Target: Ricin B lectin domain-containing protein from Mycena, possibly a single domain of it: MAAPACAILGAFTLVDFQGHVLDVANAVNPVISQTRNPTATTNQQWELATVNNGHAVLASGLSGPQGEVVLGWDTTFNLPNPTFMQALVGPGTDIAFELECVNSTSANFIDGATGLALTAWAAGSGSTISPVTFEFFTGRAQQVWTLEALD

Starting minibinder: MKFLPADELYELYLDELEEAAKDLSEEKREKLRQLLYDAARVVDLGGKYPGSRDSGFEPLDIRIEAARKVSPEVAKVIEKMKEDFRKEVEEEQ

Co-folded model of the target and the binder:
Amino acid sequence: MAAPACAILGAFTLVDFQGHVLDVANAVNPVISQTRNPTATTNQQWELATVNNGHAVLASGLSGPQGEVVLGWDTTFNLPNPTFMQALVGPGTDIAFELECVNSTSANFIDGATGLALTAWAAGSGSTISPVTFEFFTGRAQQVWTLEALD
Amino acid sequence: MKFLPADELYELYLDELEEAAKDLSEEKREKLRQLLYDAARVVDLGGKYPGSRDSGFEPLDIRIEAARKVSPEVAKVIEKMKEDFRKEVEEEQ
């Protein structure tokens, strides 16, 4: 199975529709959409770890010898089969993403188990942050992420 | 109401939902309860990020429409949650 055309090797930033980036601010949950730091920092860096069938785990640049830090969401809920979750990081892998390329540098990140897509909320006027969620996939701009390689 | 955690928000509307859904099958009632709970989670998140609340209305509308396909009467309960949220946001501004 060939890797998706928009997948890249090495570290990258994930840029959303508003020019913000996927971020684990201060190395604590939750995962948010944040204005890009002037100098690349590990909390705004990500890497694909290919598993099988073109699916990938999204590992945070916070990963290191002490443990893997991967994108996921909380699997505990009061009711079964939730369809709206906030993004967070944890040890190990909870999500094997299917990347659906929009073009050579952009993709929808779809959780293979649920079909829900990584979604950035719009930041309000004067705000540098907004939440990131897994939501029903519609292909809207909020679900399009650009992979920008770190050189 | 002020911006409550999702579980508390869900409970505020649950009795009204169950009354509206009392003549429906348990399968339909379970689906409607899940839609209400997920709507409460959207509202909870929008309350924590007031500058981003406009992005919360689309997932709320999706849940309301899904509820209408099961029961238009019960969907009105989720519509009420959406309207109460809009009112609270407006009062905060």

All structures and outcomes here were computed from models of the binding interface, and none was measured.

## Step 1: Q34->E, L45->N

With Q34->E and L45->N in the binder's second helix, predicted affinity was much lower. Q34 had rested against target L79, and L45 against target F84, W121 and P131. The variant could not be placed reliably, so its contacts were unknown. A polar asparagine plausibly suited that nonpolar patch poorly, though the new charge at 34 may also have mattered. The starting design remained the template, the best design so far and the basis for the next step.

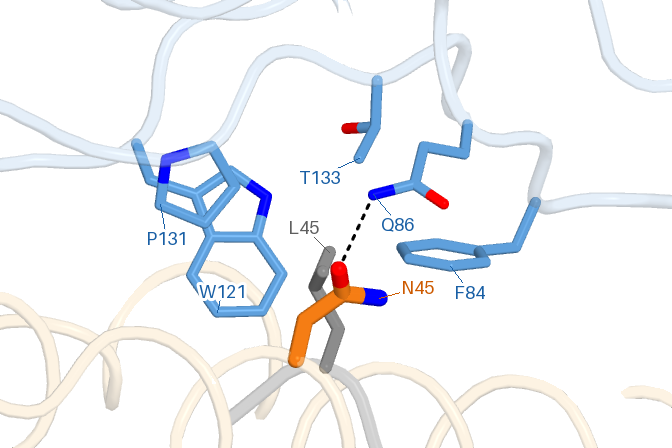
L45->N near target F84, W121 and P131, with the old side chain gray, the new one orange and target residues blue. Dashes in these pictures mark polar contacts in a single prediction; the text counts only contacts that most of the models share.

## Step 2: L45->W, R63->A

The replacements L45->W and R63->A gave lower predicted affinity and were dropped. Tryptophan kept the leucine's partners and also reached target P30 and Q86. In helix 3, alanine only grazed target T83, where arginine had hydrogen-bonded to both backbone and side chain. Binder D7, Y10 and Y37 also lost contacts with target N78 or L79. The missing hydrogen bonds or the bulk of the new ring could have been responsible.

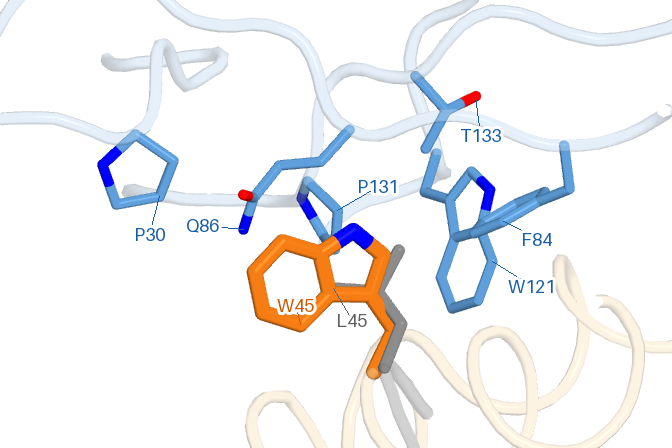
L45->W among target P30, F84, Q86, W121 and P131.

## Step 3: Y10->T, D38->E, S52->K

Combining Y10->T, D38->E and S52->K left predicted affinity far lower, and the template stood. No dependable complex emerged. In the template, binder Y10 lay against target L79, D38 hydrogen-bonded to target T83, and S52 bonded to the backbone of target A122 beside W121. Longer side chains at 38 and 52 may have overshot these close polar contacts.

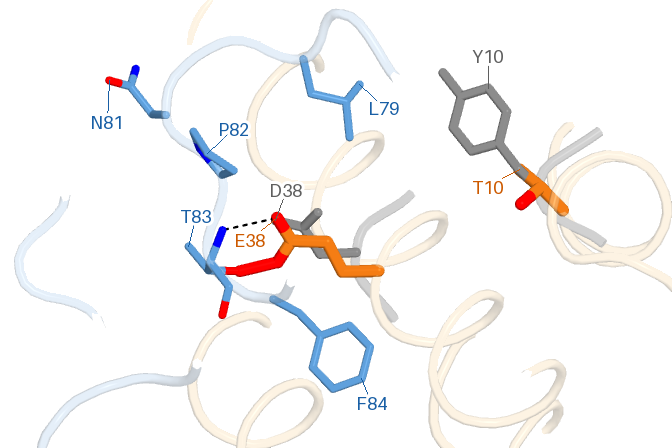
D38->E and Y10->T beside target L79, P82, T83 and F84.

## Step 4: R41->Y, V42->M

For R41->Y with V42->M, in helix 2, predicted affinity was much lower, so neither was kept. Tyrosine still touched target F77 and F84, added M85, and hydrogen-bonded to D74 and the Q86 backbone. However, the arginine's bond to the target F84 backbone was gone, and methionine touched F84 without the valine's contact with W121. The binder's contacts with target N78 also lapsed. The new interactions apparently did not make up for those they displaced.

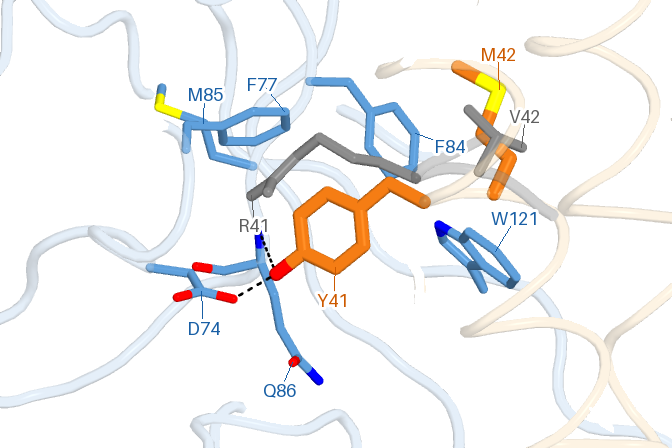
R41->Y and V42->M with target D74, F77, F84, Q86 and W121.

## Step 5: Y37->L, L45->E

Y37->L and L45->E together made predicted affinity sharply lower, leaving the template unchanged. Leucine at binder position 37 held target L79 but lost N78. Glutamate at 45 hydrogen-bonded to target Q86 and reached T133, but gave up F84. It remained against target W121 and P131, where shielding a charge from water was probably costly.

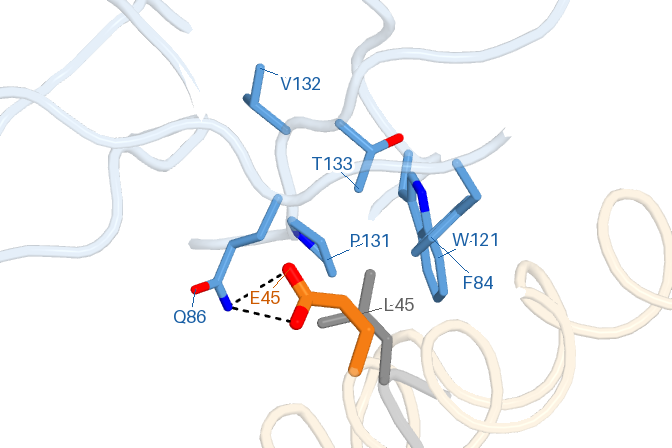
L45->E near target F84, Q86, W121, P131 and T133.

## Step 6: V42->I, Y49->F, R63->H

With V42->I, Y49->F and R63->H, predicted affinity was higher, and this variant became the template. Isoleucine offered a little more nonpolar surface to the same target residues, F84 and W121. Phenylalanine, in the loop after helix 2, kept target I129, S130 and P131 and added I32. Histidine preserved the hydrogen bonds to target T83 while laying its ring against T83 and F136. Binder D38 also settled against target T83 and F84.

Each replacement preserved the old residue's role, and closer packing may explain the gain, though none was tested alone. The contacts of binder D7, Y10 and Y37 that vanished in step 2 vanished here too, suggesting that they were dispensable.

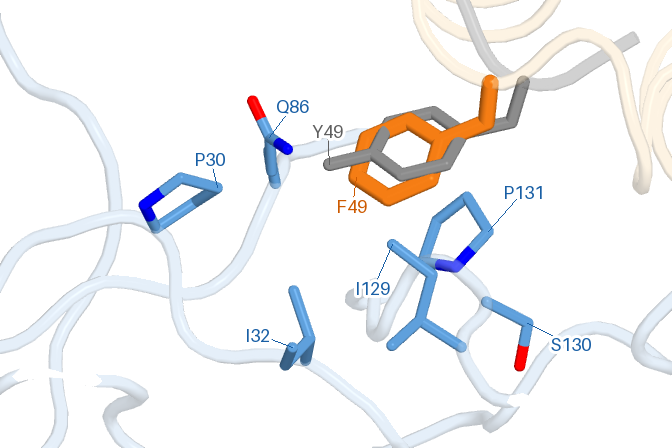
Y49->F beside target I32, I129, S130 and P131.

## Step 7: L4->K, S52->A

After L4->K and S52->A, predicted affinity was essentially unchanged, and the template was retained. Neither residue at position 4, near the binder's N terminus, made lasting contact with the target. Alanine at 52 gave up the hydrogen bond to the target A122 backbone and touched S130 instead. That bond thus seemed expendable when the side chain stayed small.

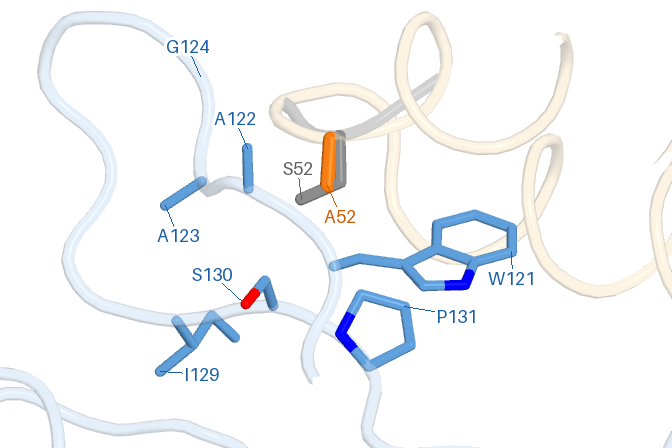
S52->A near target W121, A122 and S130.

## Step 8: Y37->Q, S52->N, S55->Y

The set Y37->Q, S52->N and S55->Y produced much lower predicted affinity and was discarded. Glutamine lost the tyrosine's hold on target F77 and L79. Both serines had bonded to the target A122 backbone, whereas N52 and Y55 merely brushed target P30 and I129, respectively. The binder had shifted, breaking its links to target F84, G124 and R140 through R41, G51 and E58. Larger residues on this face of helix 3 may have prevented it from seating.

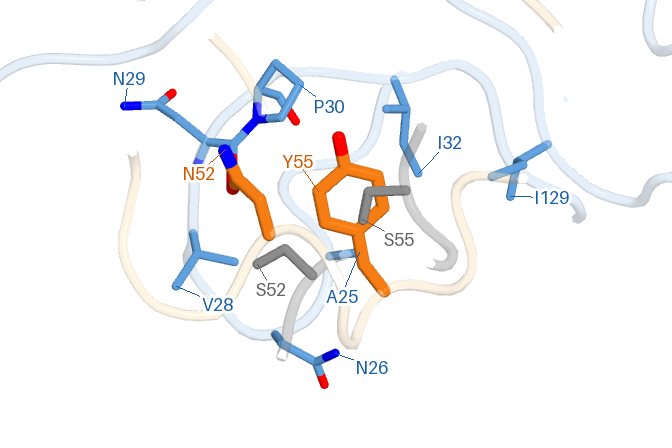
S52->N and S55->Y near target P30, I32 and I129, with the old binder overlaid on the new pose.

## Step 9: D7->E, L35->V, S52->T

D7->E, L35->V and S52->T came back with far lower predicted affinity, and the template stayed. Binder position 7 had no stable target contact before or after. Valine at 35 lost the leucine's contact with target T83. Threonine at 52 skimmed target W121, A122 and their neighbors without the serine's hydrogen bond. Since alanine had lacked that bond at little apparent cost, threonine's branching or the loss at 35 seemed a likelier cause.

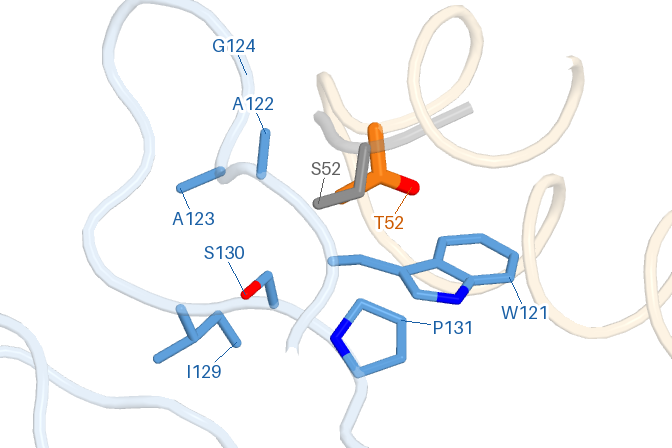
S52->T among target W121, A122, G124, S130 and P131.

## Step 10: D38->L, S55->Y

Under D38->L and S55->Y, predicted affinity was again much lower, and both were set aside. Leucine could not reproduce the aspartate's hydrogen bonds to target T83, and it contacted L79 instead. Tyrosine touched target A122 but lost the serine's backbone bond there and its contact with W121. Binder R41 also let go of the target F84 backbone. Both sites appeared to favor short polar groups able to approach the target's main chain.

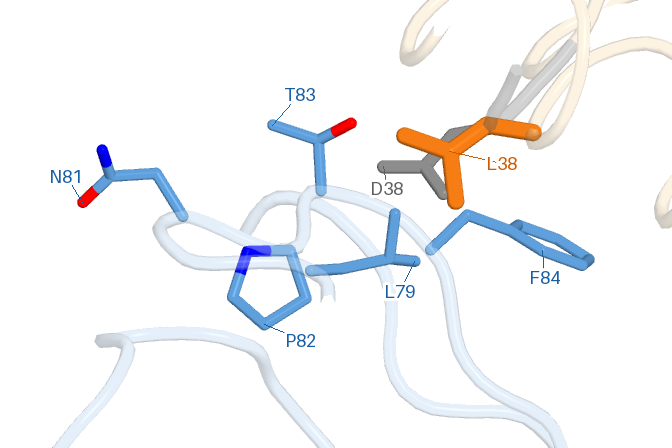
D38->L near target L79, T83 and F84.

## Step 11: L45->T, F49->M, E58->R

Introducing L45->T, F49->M and E58->R led to markedly lower predicted affinity, so the template held. Threonine retained only target P131 from the leucine's patch, and methionine lost target I32 and P131. Binder E58 had formed a salt bridge with target R140, and arginine put a positive charge beside it instead. Thinner packing and charge repulsion could both have contributed.

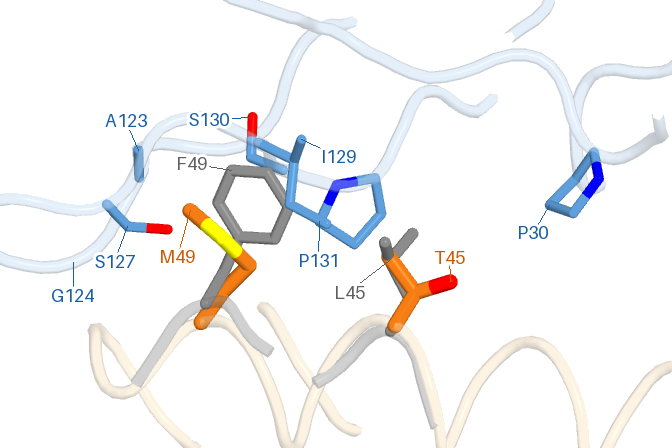
F49->M and L45->T near target I129, S130 and P131, with the old binder superimposed on the new pose.

## Step 12: D38->E, L45->A

The pair D38->E and L45->A had much lower predicted affinity and was not carried forward. The binder's placement was too uncertain to read contacts from. Glutamate kept the charge of D38 but may have been too long for its bonds to target T83. Alanine probably left empty the space that leucine had filled against target F84, W121 and P131.

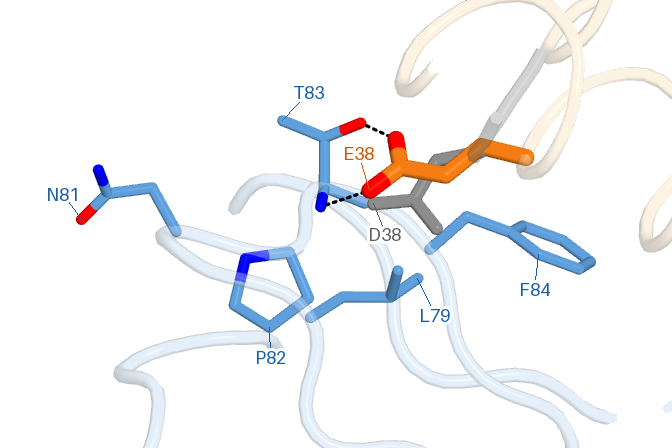
D38->E beside target P82, T83 and F84.

## Step 13: G46->Y, S55->N

With G46->Y and S55->N, predicted affinity was lower, and the template was kept. Tyrosine in helix 2 pressed against target W121, which glycine had hardly reached. Asparagine touched target A122 but lost the serine's hydrogen bond and its contact with W121. Binder R41 and E58 also lost packing against target F77 and R140, respectively. The added bulk may have nudged the helices out of position.

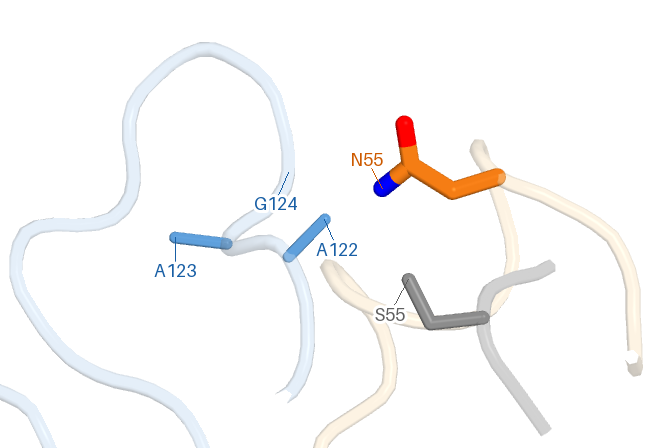
S55->N near target A122, A123 and G124, with the old binder laid over the new pose.

## Step 14: L45->E, G51->K, E58->L

For L45->E, G51->K and E58->L, predicted affinity came out far lower, and none was adopted. No trustworthy binding arrangement was found. The replacements put a charge at the site facing target F84 and W121 and removed the acidic partner of target R140. They also added a long side chain where the binder's G51 backbone had bonded directly to that of target G124. Any of these could have disrupted the interface.

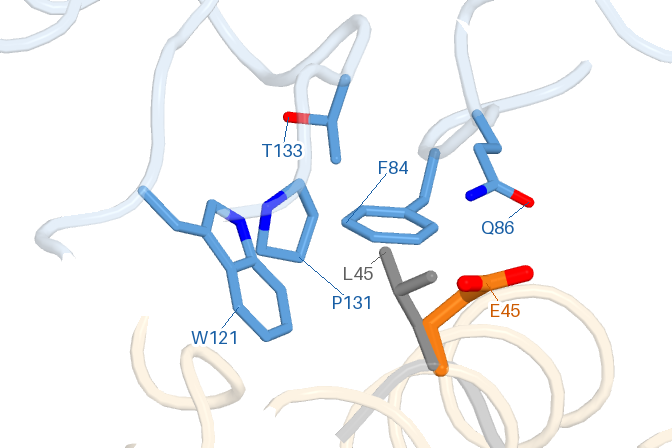
L45->E near target F84, W121 and P131, with the variant overlaid on the earlier design's pose.

## Step 15: I42->R, G46->E, H63->Y

I42->R, G46->E and H63->Y yielded much lower predicted affinity, with no change of template. The modelled complex was again unreliable. Binder positions 42 and 46 had faced target W121, with I42 also against F84, so the new charges probably met a largely nonpolar surface. Tyrosine at 63 may have been unable to reproduce the histidine's bonds to target T83.

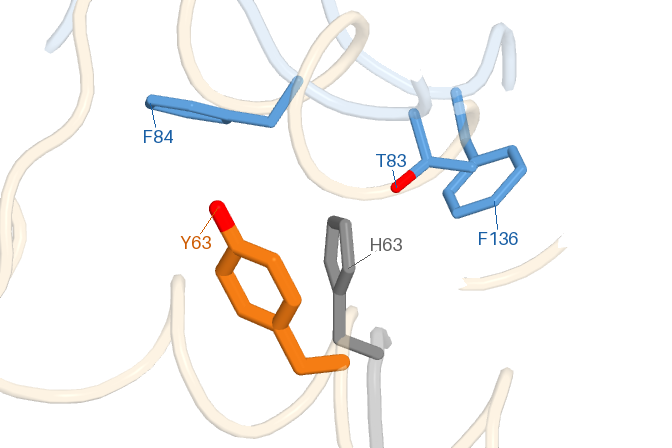
H63->Y near target T83, F84 and F136, with the variant superimposed on the earlier design's pose.

## Step 16: S55->V, H63->M

When S55->V joined H63->M, predicted affinity was considerably lower, and the template remained. Valine still touched target W121, and methionine still touched target T83 and F136. Neither side chain could hydrogen-bond, however, and the bonds from these positions to target A122 and T83 disappeared. Binder R41 also lost target F77. Packing alone appeared insufficient at one or both sites.

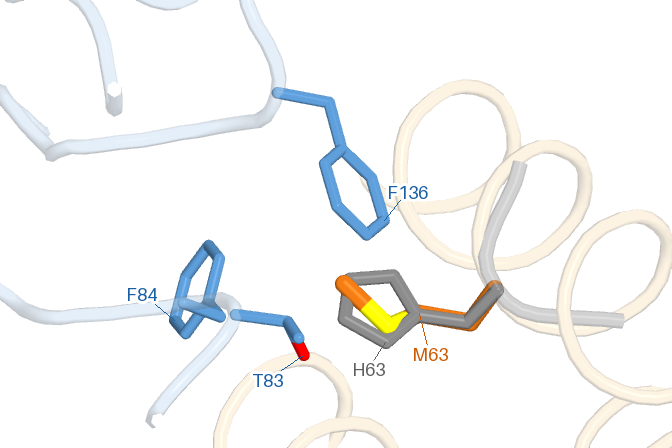
H63->M beside target T83, F84 and F136.

## Step 17: L35->T, D38->L, R41->W

The helix 2 replacements L35->T, D38->L and R41->W gave far lower predicted affinity and were abandoned. The variant had no well-defined position on the target. In the template, L35 touched target T83, D38 hydrogen-bonded to it, and R41 bonded to the target F84 backbone while lying against F77 and M85. Removing the polar groups that matched this target loop was a plausible cause, consistent with steps 4 and 10.

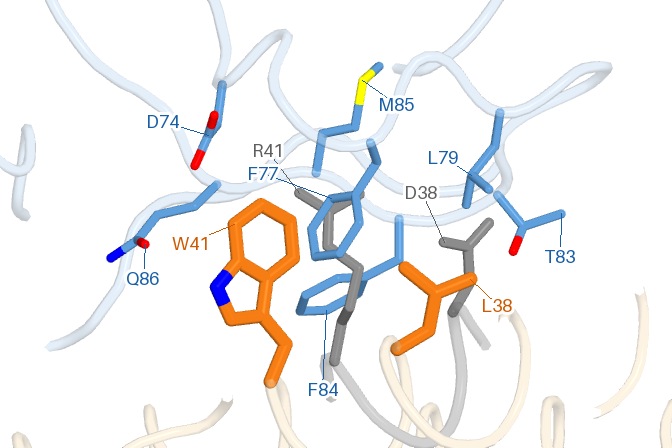
R41->W and D38->L near target F77, T83, F84 and M85.

## Step 18: A66->R, E91->A

With A66->R and E91->A, predicted affinity was higher, and both entered the template. Arginine in helix 3 reached target F136, whereas alanine had made no consistent contact. Position 91, in helix 4, stayed clear of the target in both forms. Binder Y37 lost target F77, and F49 lost target I32. A long arginine can lie favorably against an aromatic ring, which may explain the gain, but an indirect effect of E91->A could not be excluded.

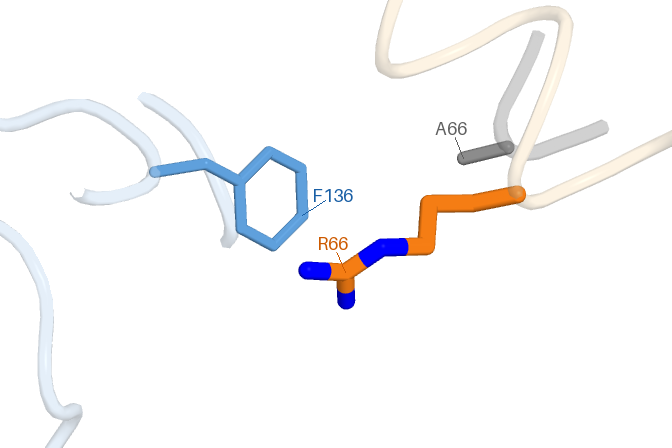
A66->R beside target F136.

## The final design

The best design overall carried V42->I, Y49->F, R63->H, A66->R and E91->A. Its interface was modelled with confidence, and its predicted affinity was higher than that of the start.

Final sequence: MKFLPADELYELYLDELEEAAKDLSEEKREKLRQLLYDAARIVDLGGKFPGSRDSGFEPLDIHIERARKVSPEVAKVIEKMKEDFRKEVEAEQ

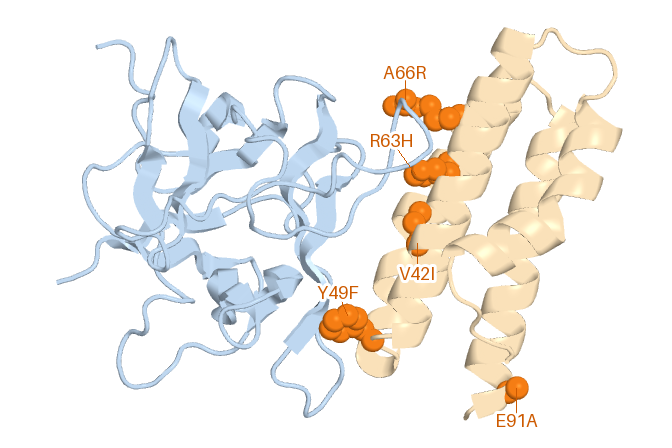
The final complex, with the target pale blue, the binder pale orange and side chains that differ from the start as orange spheres.

## What the predictions favor

Replacements were always made in groups, so these preferences are inferences. The predictions favored a nonpolar center on the binder: I42 and L45 against target F84 and W121, and F49 along target I129 to P131. Every variant with a smaller, polar, charged or much larger residue at 45 had lower predicted affinity.

Around that center, they favored well-fitted polar groups. Binder D38 and H63 hydrogen-bonded to target T83, R41 lay against target F77 and F84, and E58 paired with target R140. Helix 3 needed small residues near target W121 to G124: glycine at 51, serine or alanine at 52, and serine at 55. At the edge, binder Q34 and Y37 covered target L79, while I62, H63 and R66 met target F136.

The predictions argued against charges facing target F84 and W121, a positive charge beside target R140, and added bulk at binder positions 51, 52 and 55. They also disfavored lengthening D38, placing aromatic rings at 41, or trading the hydrogen bonds at 38, 55 and 63 for nonpolar contact alone.